Scientist: The target, a bacterial metal-dependent phosphohydrolase, has this sequence: MVRLEDIVHSLSLMNRFNGAALFPYSVAQHSLHVASLLPPALRLEGLLHDAAEAYIGDMVSPLKQIMPEYKAVEARINAVVADAFGLVHPEPAAVKQADLAVLAAERVQVLGPSYGPWYKDFPEPAPIRIHSRDWRDVKQAFAHQLRTELAARHASRQA

The starting minibinder is: QSLAEFFSEEDKKKLSKIAKRMAEFALESFEKGEPPVNVRKAMQLFNNLVIKNVPEFVKFAEENPDLSQEEFMKKFLALMRKLRSQ

Co-folded model of the target and the binder:
């Protein structure tokens, strides 16, 4: 019983980087940027790659590495989301690559002046511009694109 | 800094138990089709507070090993409200 409205609402109000960002920057806005780097066949996967966070919250990767039970629950929720929305699962490598490229751009454009050596393990930053946006505008864009990509996925599965 | 080097193995175990209990509650609500809003908020607060308050969370895990999920969440949220106000 996964509800799209719950995911849209929660991810639009959840800001990344725990207050370190130069402006409010939601998981929903992040997801729009990730999807923007993906081919049409994977855009829905990009939009929903962080959907589990709507249910269990955001945990930074270094903390997740020391909490394997949390990772197991996150993985289980991701599998249920994938089944509910017809996502390719496990997460395709292209989605992970897009996520890292957006993160590299976010470190420069959302976190501020520090870059360079902090990108030792990151790919080239995504060629995107990240702007401060009103969270309601982001929510509307996120919901709209999710409905669009879900309709496309449903049509594809019926073919 | 690497968080794995920052935490002792015993502290990592105790912190992992806290996260496990919260994740189990979230999963239970998810499987029932209920939005786990309170658990999500608690996990976000934990994420924000744990690095600066390791002794308090370790003590919490030591003092509360066998609480029901309802009792756990009540006490855990109370701890986090206290730590947030400091």

Where do they meet?

Colleague: Two binder helices and a loop cover a largely hydrophobic stretch of the target from A54 to V80, with charged E69 and R76 alongside. Every structure and binding effect here comes from computation, not experiment.

Scientist: Take binder mutations L3->F and S68->P. L3 rests on target P62 and L63, while S68 has no steady contact. Is the prediction a gain or a loss?

Colleague: Neither, so the baseline stays. F3 meets the same residues and P68 makes no steady contact, so the larger ring seems to add little.

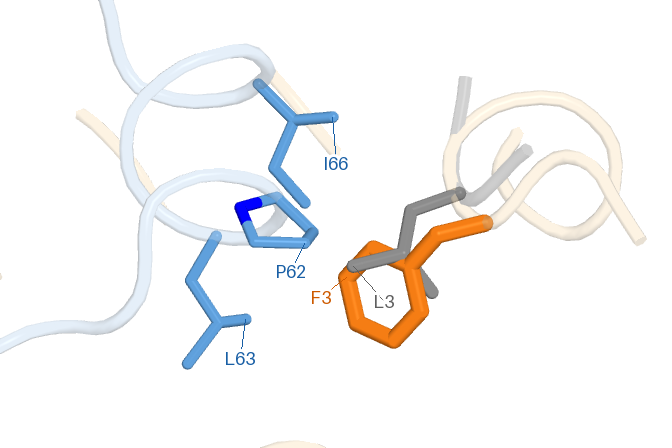
Binder L3->F beside target P62, L63 and I66, with the old side chain gray, the new orange and the target blue. Only one of the repeated predictions is pictured each time, with dashes for its possible hydrogen bonds; the text follows the consensus of the predictions, so the two can differ.

Scientist: What is the expected outcome of A4->V with N47->Q? A4 grazes target I66, and N47 lies against target M59.

Colleague: Probably improved binding, and this becomes the baseline. Q47 hydrogen-bonds to the target backbone at D58 and V60 and packs against M59, V60 and L63. V4 has no steady contact, so glutamine's extra reach is the likelier cause.

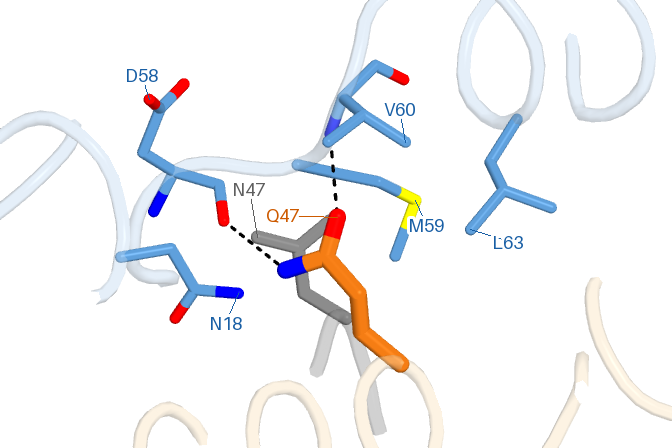
Binder N47->Q with target N18, D58, M59, V60 and L63.

Scientist: L27 brushes target V73 and R76, and Q47 holds those backbone bonds. Is L27->T with Q47->T predicted to bind worse?

Colleague: Yes, worse, with no reliable placement. Threonine may be too short to reach that backbone, though either mutation could be responsible.

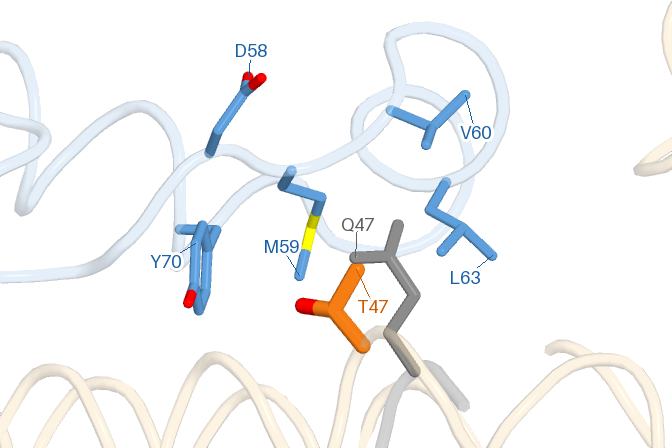
Binder Q47->T near target D58, M59, V60, L63 and Y70.

Scientist: Would A23->D with Q47->E be a gain or a loss? A23 touches target E69, and Q47 still bonds to the backbone.

Colleague: A large predicted loss, and the binding mode is uncertain. Glutamate lacks glutamine's hydrogen-bond donor, and the new acids may be repelled by target E69 and D58.

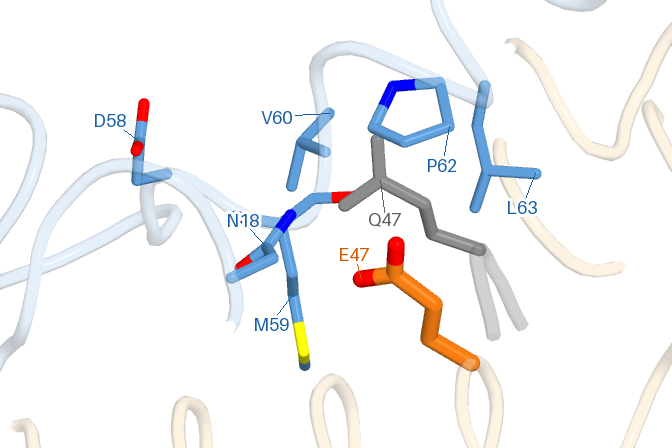
Binder Q47->E among target N18, D58, M59, V60, P62 and L63.

Scientist: What is expected of L3->W, F7->W, F30->Y and Q44->K? On the target, L3 touches P62, F7 touches I66, Q44 skims N18, and F30 nestles among V2, Y55, I77 and V80.

Colleague: Probably diminished binding, with no dependable pose. A hydroxyl may suit F30's greasy pocket poorly, but four simultaneous mutations obscure the cause.

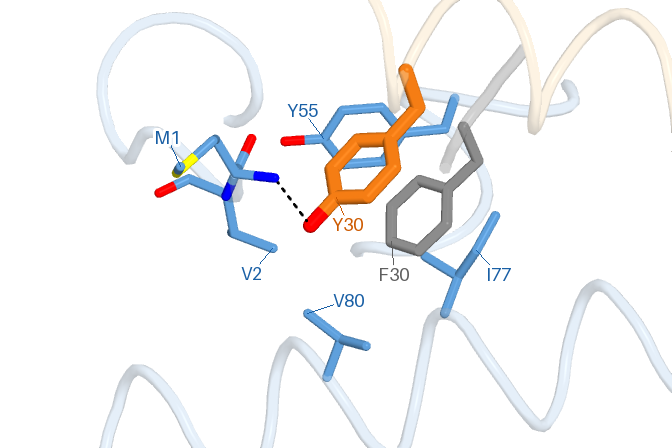
Binder F30->Y with target M1, V2, Y55, I77 and V80.

Scientist: S16 hydrogen-bonds to the backbone of target I66, and F46 leans on target M67. Should S16->A with F46->R bind worse?

Colleague: Yes, far worse by prediction, and its position is unresolved. Alanine cannot make that bond, and arginine brings charge to a nonpolar patch. Either could matter.

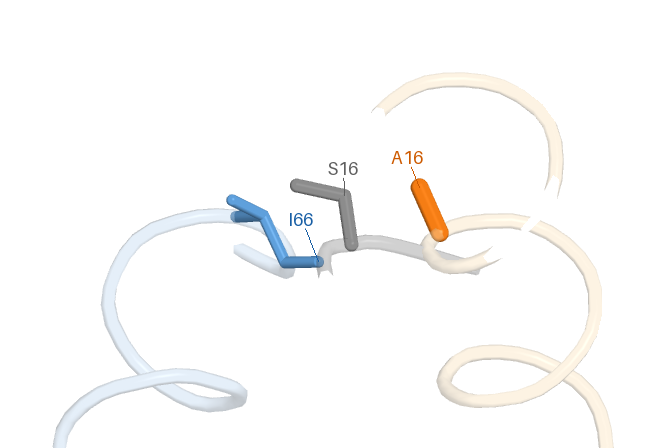
Binder S16->A beside target I66.

Scientist: A19 contacts target M67, and M43 contacts target M59 and Y70. Is A19->Y with M43->V a gain or a loss?

Colleague: A predicted loss, without a trustworthy pose. Tyrosine may crowd the interface, and valine may fall short where methionine reaches.

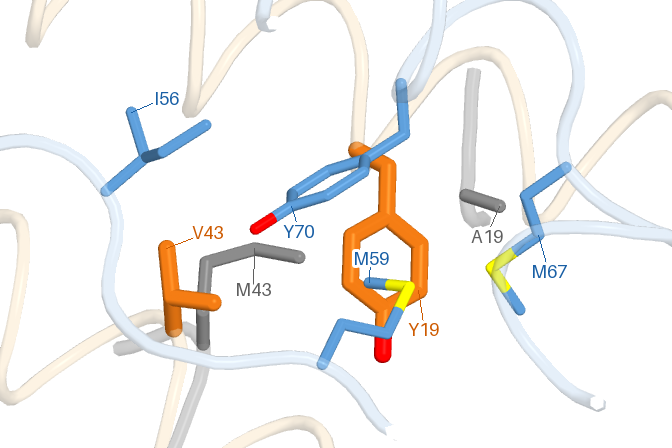
Binder A19->Y and M43->V with target I56, M59, M67 and Y70.

Scientist: What should K20->E with L27->V do? K20 lies against target E69, and L27 lightly touches target V73 and R76.

Colleague: Probably weaken binding greatly. No clear pose emerges, but placing another acid by target E69 plausibly causes repulsion, and valine also shortens the reach at 27.

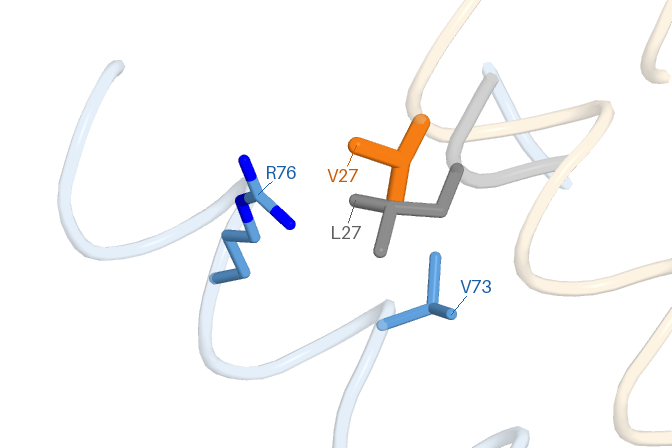
Binder L27->V near target V73 and R76.

Scientist: R40 hydrogen-bonds to target S10 and the A54 backbone, and touches M14, I56 and G57. V50 meets target L63. Will R40->V with V50->L bind worse?

Colleague: No, it is predicted to bind better and becomes the baseline. V40 packs on target I56 and G57, while L50 grazes L63 and M67. Binder E31 gains a salt bridge to target R76, and binder N48 a hydrogen bond to N18, while S16 loses its bond. Perhaps burying arginine costs more than its bonds repay.

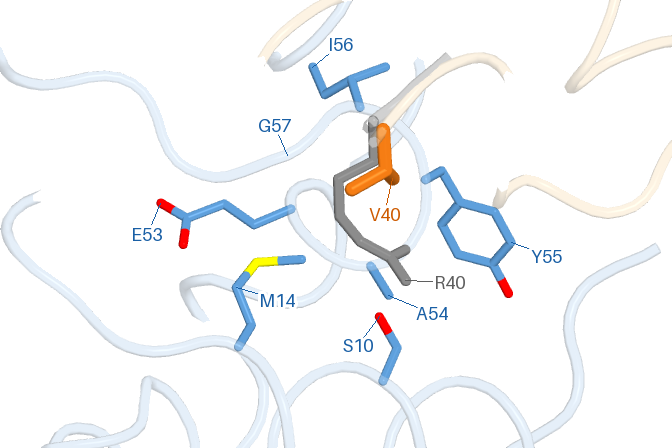
Binder R40->V with target S10, M14 and E53 through G57.

Scientist: Is S16->A with P36->I a gain or a loss? S16 now just brushes target E69, and P36 sits on target A54 and Y55.

Colleague: A large predicted loss, with no settled pose. Both mutants containing S16->A fare badly, which casts suspicion on it, though serine's slight contact here doesn't explain the drop.

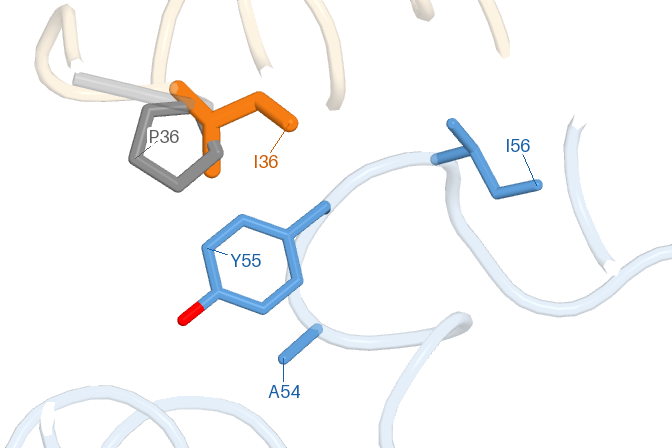
Binder P36->I, overlaid on the baseline pose, with target A54, Y55 and I56.

Scientist: What is the expected outcome of A19->G with N48->S? A19 touches target M67, and N48 bonds to target N18.

Colleague: Probably improved binding, giving a new baseline. G19 scarcely reaches target M67, S48 has no steady contact, and binder K12 picks up target I66. Smaller residues might let the helices settle, but the contacts offer no clear explanation.

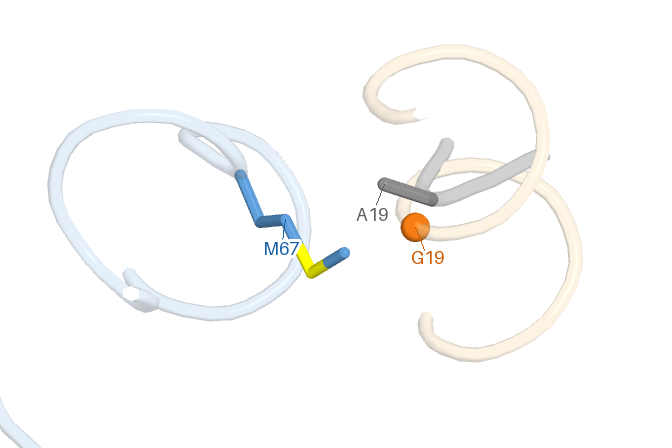
Binder A19->G beside target M67.

Scientist: F7, A23, A26 and L50 touch target I66, E69, I56 and L63, respectively. Does combining F7->V, A23->Y, A26->V and L50->T make binding worse?

Colleague: Yes, much worse in the prediction, with no convincing placement. Bulk at 23 and 26 may crowd the target, while the other two mutations give up hydrophobic surface.

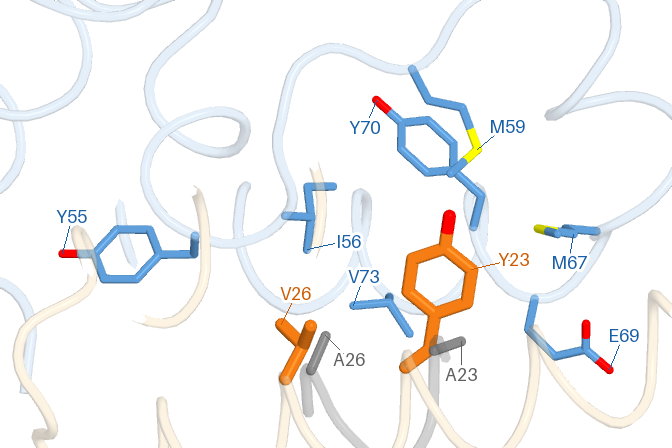
Binder A23->Y and A26->V with target Y55, I56, M59, M67, E69, Y70 and V73.

Scientist: Would A26->L with F30->E be a gain or a loss? A26 touches target I56, and F30 fills its hydrophobic pocket.

Colleague: A large predicted loss, and the binder docks differently. L26 meets target V73, R76 and I77, and E30 forms a salt bridge with R76. These apparently cannot replace the ring's packing.

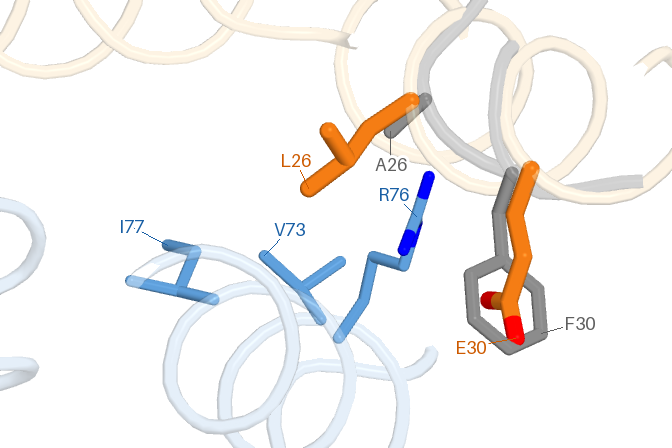
Binder F30->E and A26->L near target V73, R76 and I77, with the old binder overlaid on the new pose.

Scientist: What is expected of L27->Y with F46->E? L27 packs against target V73 and R76, and F46 against target M67.

Colleague: Probably greatly diminished binding, with the pose in doubt. Both charged replacements of F46 accompany large losses, suggesting it needs a nonpolar side chain, though neither is isolated.

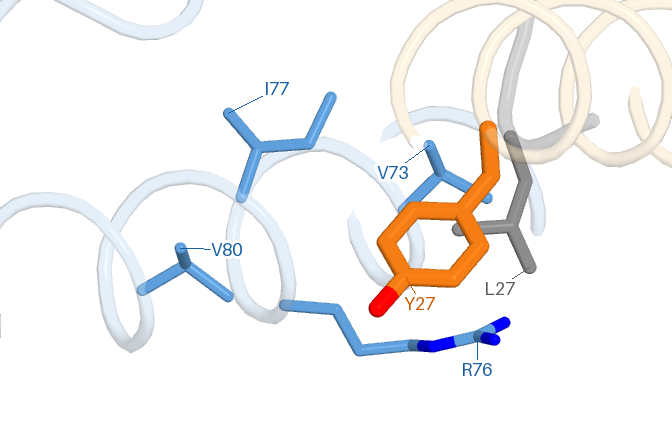
Binder L27->Y with target V73, R76, I77 and V80.

Scientist: Is the mutant with Q1->M, E34->A, P36->I and M73->L going to bind worse? Of these binder residues, only P36 has steady contacts, with target A54 and Y55.

Colleague: No, the prediction is better, so it becomes the baseline. I36 packs on target D6 and Y55, and the other three still lack steady contact. Binder M43 trades target M59 for I56, while F46 picks up M59. Isoleucine is evidently tolerated here, pointing again to S16->A in the earlier loss, but it cannot take sole credit.

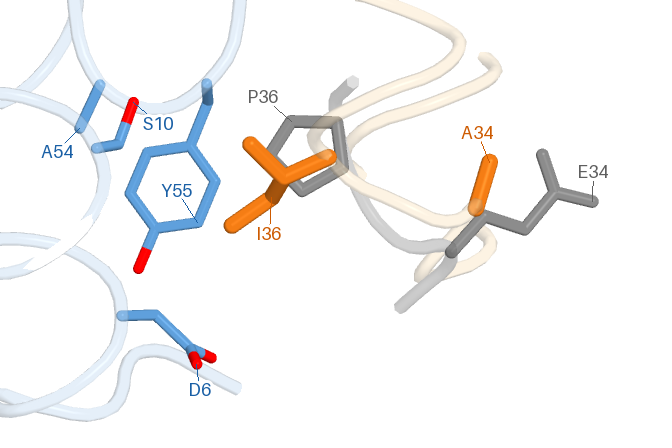
Binder P36->I and E34->A with target D6, S10, A54 and Y55.

Scientist: Which design comes out best overall?

Colleague: That last mutant, predicted to bind far better than the start, with a confidently modelled interface: MSLVEFFSEEDKKKLSKIGKRMAEFALESFEKGAPIVNVVKAMQLFQSLLIKNVPEFVKFAEENPDLSQEEFLKKFLALMRKLRSQ

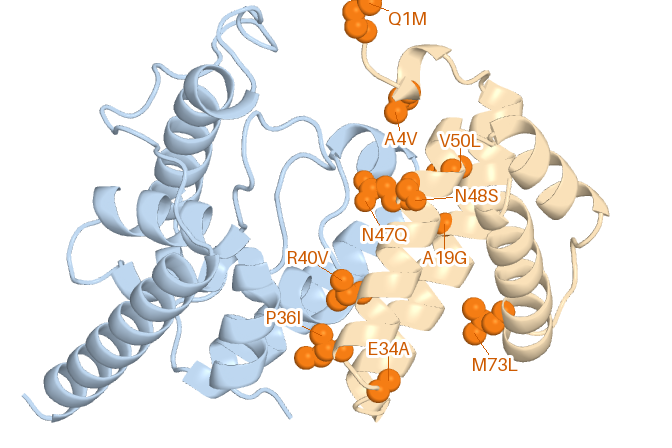
The final complex, target pale blue and binder pale orange, with side chains that differ from the start as orange spheres.

Scientist: So what does this target want?

Colleague: The predictions favor hydrophobic packing: binder F30 among target V2, Y55, I77 and V80, F46 on M59 and M67, and V40 and M43 around I56. Binder F7 covers target I66, L27 covers V73, and I36 covers Y55.

They also favor a few polar links: binder Q47 and S16 to the target backbone, and E31 to target R76. Keep binder positions 19, 23 and 26 small, and avoid acids facing target E69 or charges at 30 and 46. Since the mutations come in groups, each single-position preference remains an inference.